# Side-chain replacements in a minibinder for a DUF2383 domain-containing protein

The target is a DUF2383 domain-containing protein from Eubacteriales, or possibly one domain of it: MQLSQKEKMLLEDLKSHEQMFAQKCSEFANQAQDPQLKQIFQNMAQHEQQHVRKIDQSLSQTSGTSGQSQGMTGQKDSMLCHDMLSTEKYLSGAYNTVIFEIQDTSLRQDLNSIQSEKQRQGEEIFRYMQSKGMYTVH

The starting design is a 69-residue minibinder: NRREFARRARALRRAARRYRRREDADTADRVTEAYFALHNFARHAGMEGELNRFLRERADPVVRRMFLR

Modelled complex:
Amino acid sequence: MQLSQKEKMLLEDLKSHEQMFAQKCSEFANQAQDPQLKQIFQNMAQHEQQHVRKIDQSLSQTSGTSGQSQGMTGQKDSMLCHDMLSTEKYLSGAYNTVIFEIQDTSLRQDLNSIQSEKQRQGEEIFRYMQSKGMYTVH
Amino acid sequence: NRREFARRARALRRAARRYRRREDADTADRVTEAYFALHNFARHAGMEGELNRFLRERADPVVRRMFLR
Repeated sequence: MQLSQKEKMLLEDLKSHEQMFAQKCSEFANQAQDPQLKQIFQNMAQHEQQHVRKIDQSLSQTSGTSGQSQGMTGQKDSMLCHDMLSTEKYLSGAYNTVIFEIQDTSLRQDLNSIQSEKQRQGEEIFRYMQSKGMYTVH
Repeated sequence: NRREFARRARALRRAARRYRRREDADTADRVTEAYFALHNFARHAGMEGELNRFLRERADPVVRRMFLR
């Protein structure tokens, strides 16, 4: 099924977000001090690459792999977790909005699967933070 | 246009200031929302160059760290 101009624009937005997030996951895995957190972020980076590829298939585009991991000033693990949760939350909402604009059922299902994975990843980070006493309750 | 870009850039700087002070989930959410609002506007308006310069030269360092820009 041919994508409308609006659908293409929305999918390109999601792709741009996922490319940024994939790079962030890899960089934060490098920065994380706790090996358990490193593994969580490394796994997330792999899944985000798959998400970019799925969106590219719908756009009929080839995505360039451009993981430039340059040394960043270190952040403590709690701040990395807050940042990652914040980004997952935003992206999950973006998927929810885009899904309602897509005509093709198979594409909707693909996007829904990606959104579900983001919620699972968010829960994993949340549980990690709980186990380390990082979660701040208001 | 440049006015809208500037408006969104100011919103991002304000959100970043609050995040530096509180460093919690709520303020992180505000930075993320403001960043993507500016990012999406710039991409759709053909202003990626201005976005990259802003992030490199004028944005709060916390924003560059969060979004690797």

The site is mostly helical. Binder helix 2 lies across target H17, M20, S86 and Y90, flanked by salt bridges to target D13 and K89. Binder helix 1 meets target M79, while helix 4 and the tail reach target K24, E27, M72 and Q75.

All structures and outcomes here are computed predictions, untested by experiment. Each trial makes replacements in the best binder so far, called the parent.

## 1. D29N+F36W

Is D29N+F36W beneficial, detrimental or neutral?

It is predicted to be strongly detrimental. In the parent, D29 forms a salt bridge with target K89 and a hydrogen bond with S86, while binder F36 rests against target H17, M20 and Y90. The variant cannot be placed reliably on the target. Lost charge, added bulk or both could be responsible.

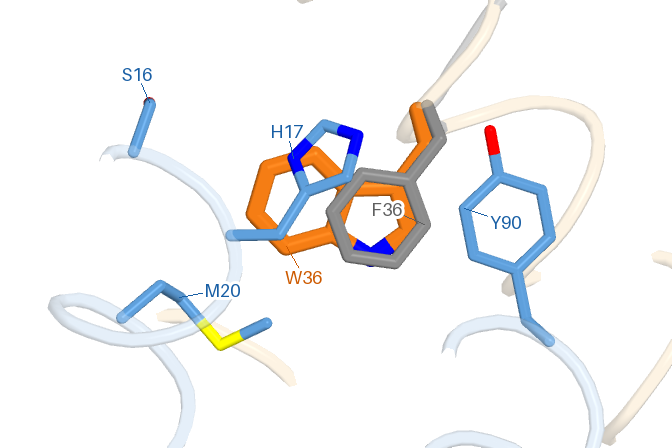
F36W is overlaid on the parent's pose, with the old side chain gray, the new one orange, and target S16, H17, M20 and Y90 blue. Each close-up shows one of several predicted models, with close polar atoms joined by dashes; the description keeps to bonds found in a majority of the models.

## 2. T32W

Does T32W give the target a stronger partner than the parent?

No, a weaker one is predicted. Binder T32, on helix 2, hydrogen-bonds to target S86 and sits against Y90. No dependable binding arrangement emerges with tryptophan, which lacks the hydroxyl and may be too large here.

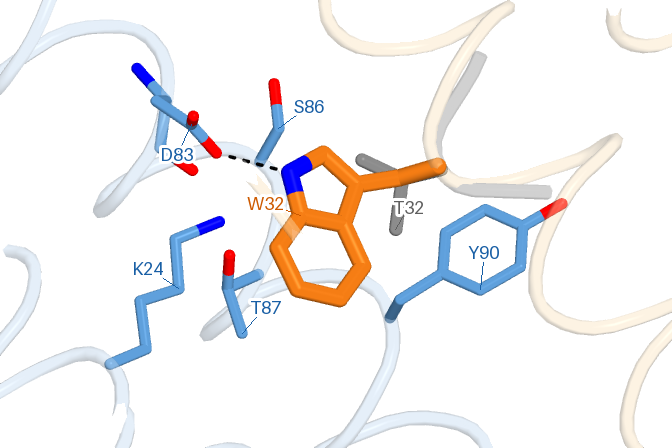
T32W is shown with target K24, D83, S86, T87 and Y90.

## 3. H39Y

Which binds more tightly, the H39Y variant or the parent?

The variant is predicted to, and it becomes the parent. On helix 2, tyrosine retains histidine's hydrogen bond to target S16 and adds packing against H17. Its larger ring probably covers this polar patch better, although binder F67 loosens its contact with target M20.

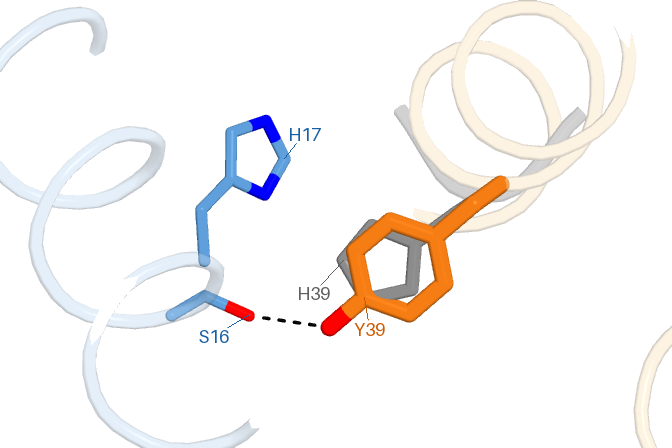
H39Y appears beside target S16 and H17.

## 4. A25L+F67L

What is the call on A25L+F67L: keep, cut or indifferent?

Keep; predicted binding improves, and both replacements carry forward. On helix 2, A25 only grazes target H82, whereas leucine nestles against H82, L85, M129 and Y135. On helix 4, F67 has marginal contacts and L67 has no lasting ones. Binder Y19 also gains a hold on target H82, and binder Y35 on target M20, while binder E23 leaves target M79. Filling a largely hydrophobic patch with L25 is a plausible explanation, but neither replacement is tested alone.

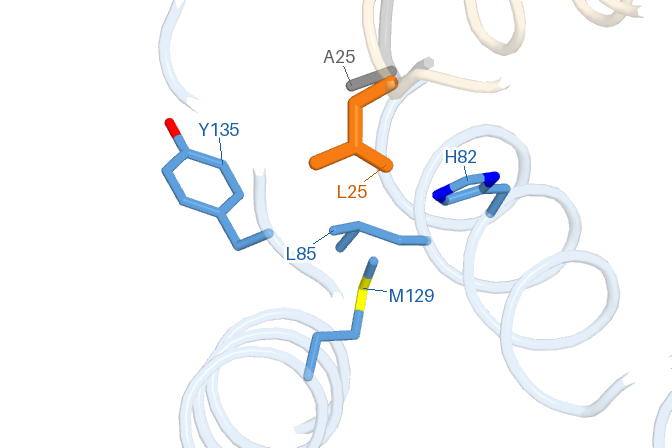
A25L is shown among target H82, L85, M129 and Y135.

## 5. Y19V

Should Y19V go into an affinity-maturation round?

No; it is predicted to undermine binding severely. Binder Y19, on helix 1, lies against target M79 and H82 and hydrogen-bonds to the latter. The valine variant has no reliable pose, perhaps because it lacks both the reach and the hydroxyl.

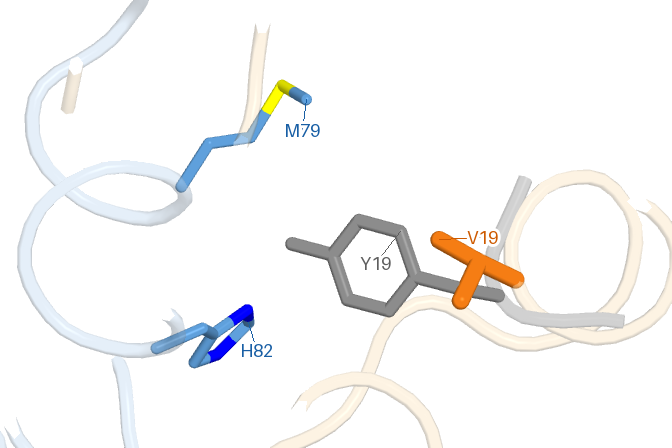
Y19V is overlaid on the parent's pose beside target M79 and H82.

## 6. H44R+L68G

Which label fits H44R+L68G: beneficial, detrimental or neutral?

Detrimental, by a large predicted margin. On helix 2, arginine turns the hydrogen bond to target D13 into a salt bridge. In the tail, glycine gives up leucine's packing on target E27 and merely brushes the surface. Binder A28 and D29 gain hydrogen bonds to target S86, so added polar contacts do not guarantee a better design.

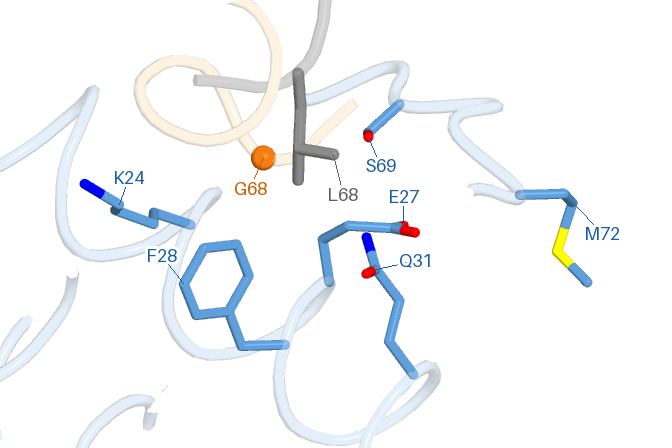
L68G appears with target K24, E27, F28, Q31, S69 and M72.

## 7. Y35N+R64E

Does Y35N+R64E make the binder a stronger partner?

No, a weaker one in the model. Binder Y35, on helix 2, leans on target M20, a contact that asparagine loses. On helix 4, R64 has no stable partner and glutamate only skims target M72. Binder L25 also loses target M129, and binder L68 loses target E27. Reduced packing may outweigh the new hydrogen bonds to target S86, though the replacements' effects cannot be separated.

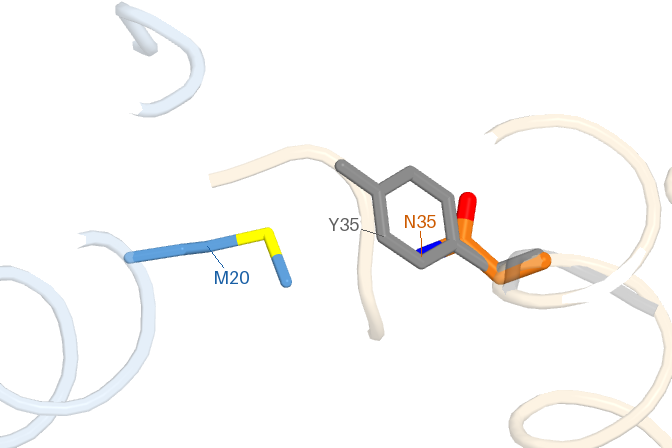
Y35N is shown next to target M20.

## 8. T32H+R65F

Between T32H+R65F and the parent, which binds more tightly?

The parent does, by prediction. Binder H32 hydrogen-bonds to target D83, S86 and T87 but loses threonine's contact with Y90. On helix 4, F65 keeps arginine's packing on target M72 and Q75, adds M79 and drops a backbone hydrogen bond to Q75. Binder F36 loses target L91. These mixed changes do not readily explain the result.

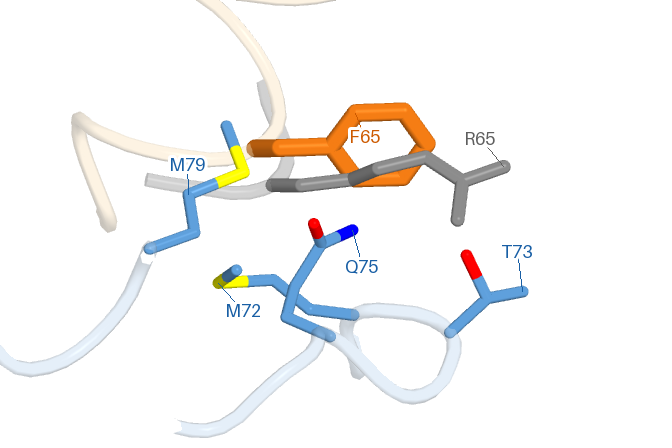
R65F appears with target M72, T73, Q75 and M79.

## 9. T32S+R65Q

Is T32S+R65Q one to keep, one to cut or a matter of indifference?

Cut; computed binding worsens sharply, with no trustworthy pose. Serine retains the hydroxyl that binder T32 offers target S86 but lacks its methyl group. Glutamine shortens and neutralizes the side chain lying along target M72 and Q75. Either could cost packing.

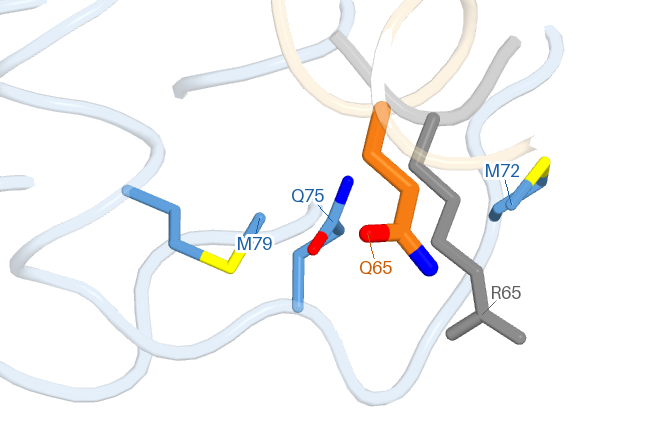
R65Q is overlaid on the parent's pose near target M72, Q75 and M79.

## 10. Y19W+R43G

Does Y19W+R43G belong in an affinity-maturation round?

No; it is expected to weaken binding greatly. Tryptophan removes the hydroxyl of binder Y19 and brings a larger ring to target M79 and H82. Glycine removes the salt bridge from binder R43 to target D13, along with packing on S16, and may destabilize helix 2. The variant's placement is too uncertain to distinguish these explanations.

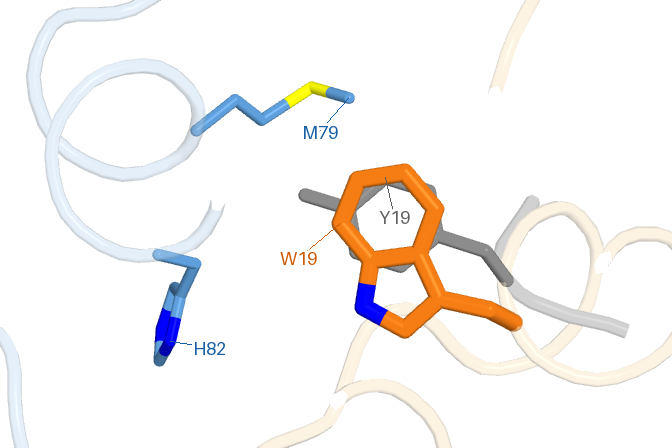
Y19W is shown beside target M79 and H82.

## 11. F36W

Is F36W alone beneficial, detrimental or neutral?

The prediction is strongly detrimental. In this parent, F36 is surrounded by target H17, M20, T87, Y90 and L91. Tryptophan yields no convincing complex, suggesting a pocket too tight for its fused rings. That could suffice to explain trial 1, leaving the effect of D29N unknown.

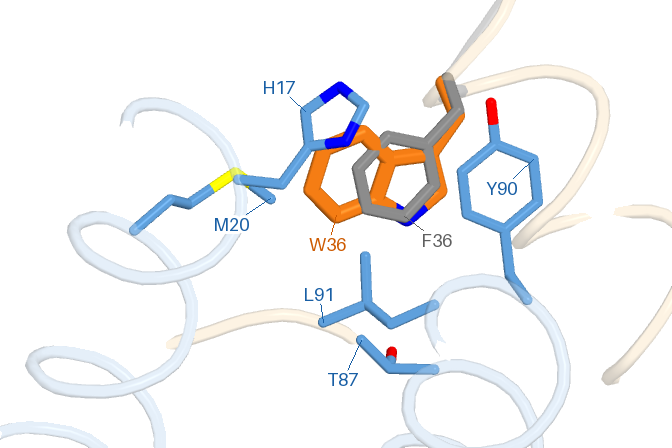
F36W is overlaid on the parent's pose among target H17, M20, T87, Y90 and L91.

## 12. R65F

Does R65F alone give the target a stronger partner?

Yes, a stronger one is predicted, and it becomes the parent. Phenylalanine gives up the backbone hydrogen bond to target Q75, still lies against M72 and Q75, and now reaches F28, Q31 and L80. This partly hydrophobic patch seems to suit an aromatic ring better than a charged chain. The result also points to T32H as the liability in trial 8.

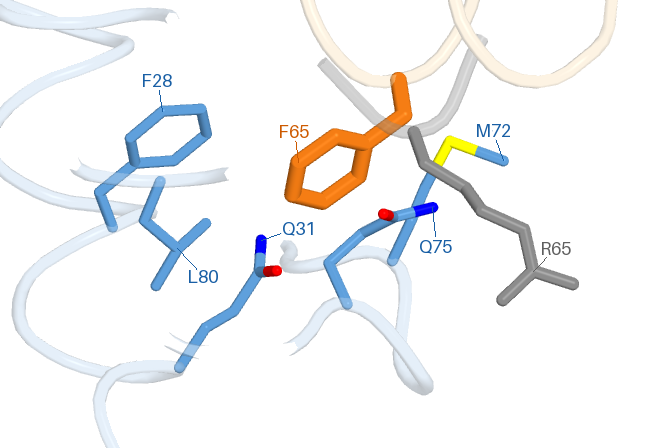
R65F is shown with target F28, Q31, M72, Q75 and L80.

## 13. L68G

Which holds the target more tightly, the L68G variant or the parent?

The parent is predicted to. Its L68 rests on target K24 and E27, which glycine hardly reaches. Leucine probably covers the nonpolar stems of these charged side chains, and glycine may also loosen the tail. A new contact between binder R22 and target H138 does not compensate.

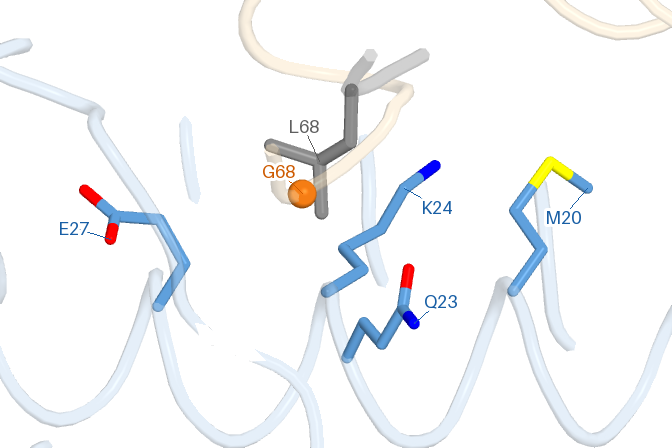
L68G appears with target M20, Q23, K24 and E27.

## 14. E23Q+L67F

What is the verdict on E23Q+L67F: keep, cut or indifferent?

Keep; modelled binding improves, and both replacements enter the parent. At binder loop position 23, a salt bridge to target K76 becomes a hydrogen bond. The restored F67, like leucine, touches the target only lightly. Elsewhere, binder F65 gains target M79, and binder R69 settles against target Q23 and K24. The benefit may therefore be indirect, and neither replacement can claim it alone.

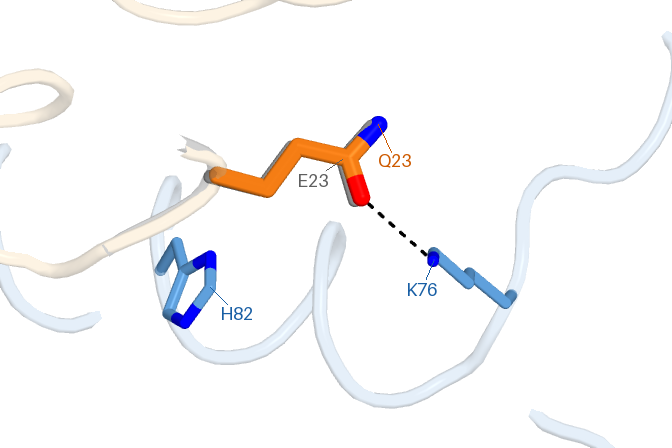
E23Q is shown near target K76 and H82.

## 15. F65N+R69H

Should F65N+R69H be taken into affinity maturation?

No; predicted binding suffers greatly. Binder N65 touches target M72 and Q75 but loses phenylalanine's contacts with F28, Q31, M79 and L80. In the tail, histidine forfeits arginine's packing and its salt bridge to target E27. Binder V62 also parts from target M79. Together, the replacements appear to loosen this end of the binder.

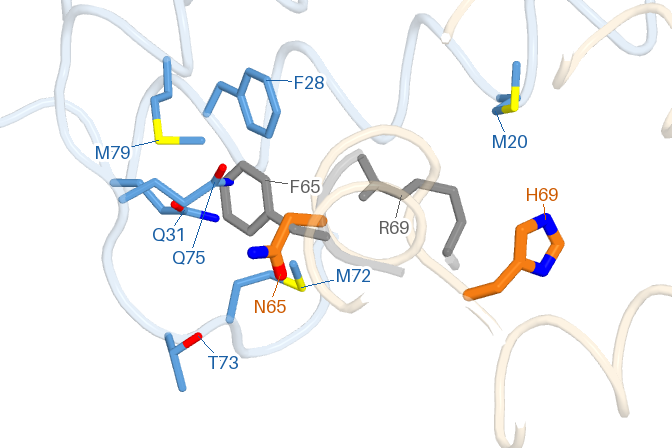
F65N+R69H appears with target M20, F28, Q31, M72, T73, Q75 and M79.

## 16. Q23L+F36Q

Does Q23L+F36Q count as beneficial, detrimental or neutral?

It is computed to be highly detrimental, with no reliable pose. Leucine's side chain cannot reproduce the hydrogen bond from binder Q23 to target K76, and glutamine removes the ring that fits against target H17, M20 and Y90. The outcome agrees with the sensitivity of binder position 36, although Q23L may contribute.

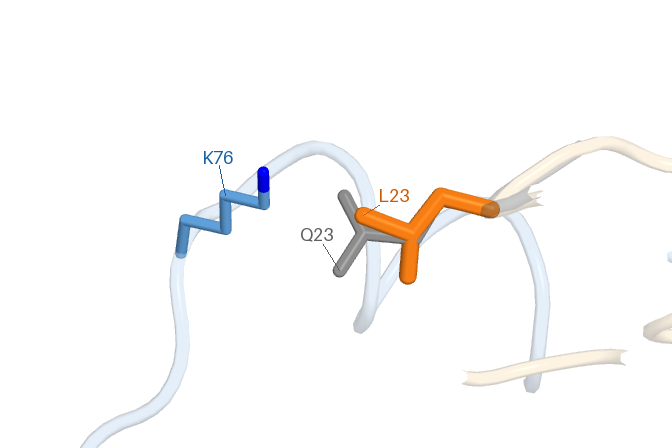
Binder Q23L is overlaid on the parent's pose beside target K76.

## What does this target want from a binder?

The best design comes from trial 14. It differs from the start by E23Q+A25L+H39Y+R65F and is predicted to bind far better.

Its sequence is: NRREFARRARALRRAARRYRRRQDLDTADRVTEAYFALYNFARHAGMEGELNRFLRERADPVVRFMFLR

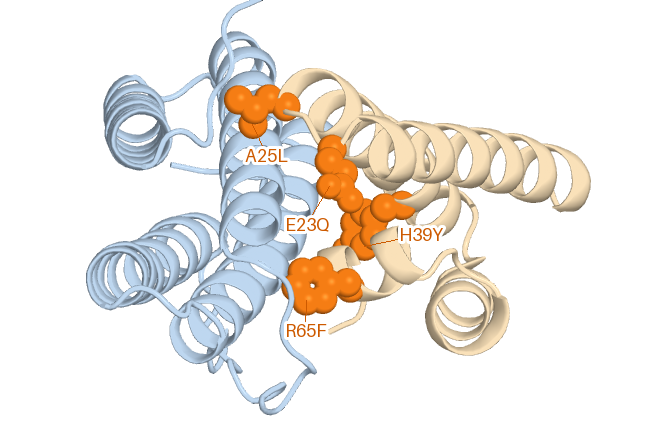
The final complex shows the target in pale blue and the binder in pale orange, with side chains that differ from the start as orange spheres.

The predictions favor close-fitting side chains along binder helix 2: threonine at 32 against target S86 and Y90, phenylalanine at 36 among target H17, M20 and Y90, and tyrosine at 39 against target S16 and H17. Polar contacts surround them, with binder N40 bonding to target H17 and Y90, binder D29 pairing with target K89, and binder R43 and H44 engaging target D13. Their individual contributions are not isolated.

Beyond that center, the predictions favor aromatic or hydrophobic packing: binder Y19 on target M79 and H82, binder F65 on the patch around target F28 and L80, and leucine over glycine at binder position 68. Binder L25, against target L85 and M129, and binder Q23, bonded to target K76, have support only from paired replacements, as does binder R69 beside target E27.

The predictions argue against tryptophan at binder positions 32 and 36, probably histidine at 32, and trimming Y19 or L68. Extra hydrogen bonds and salt bridges are a poor guide on their own, since several variants gain them and still fare worse.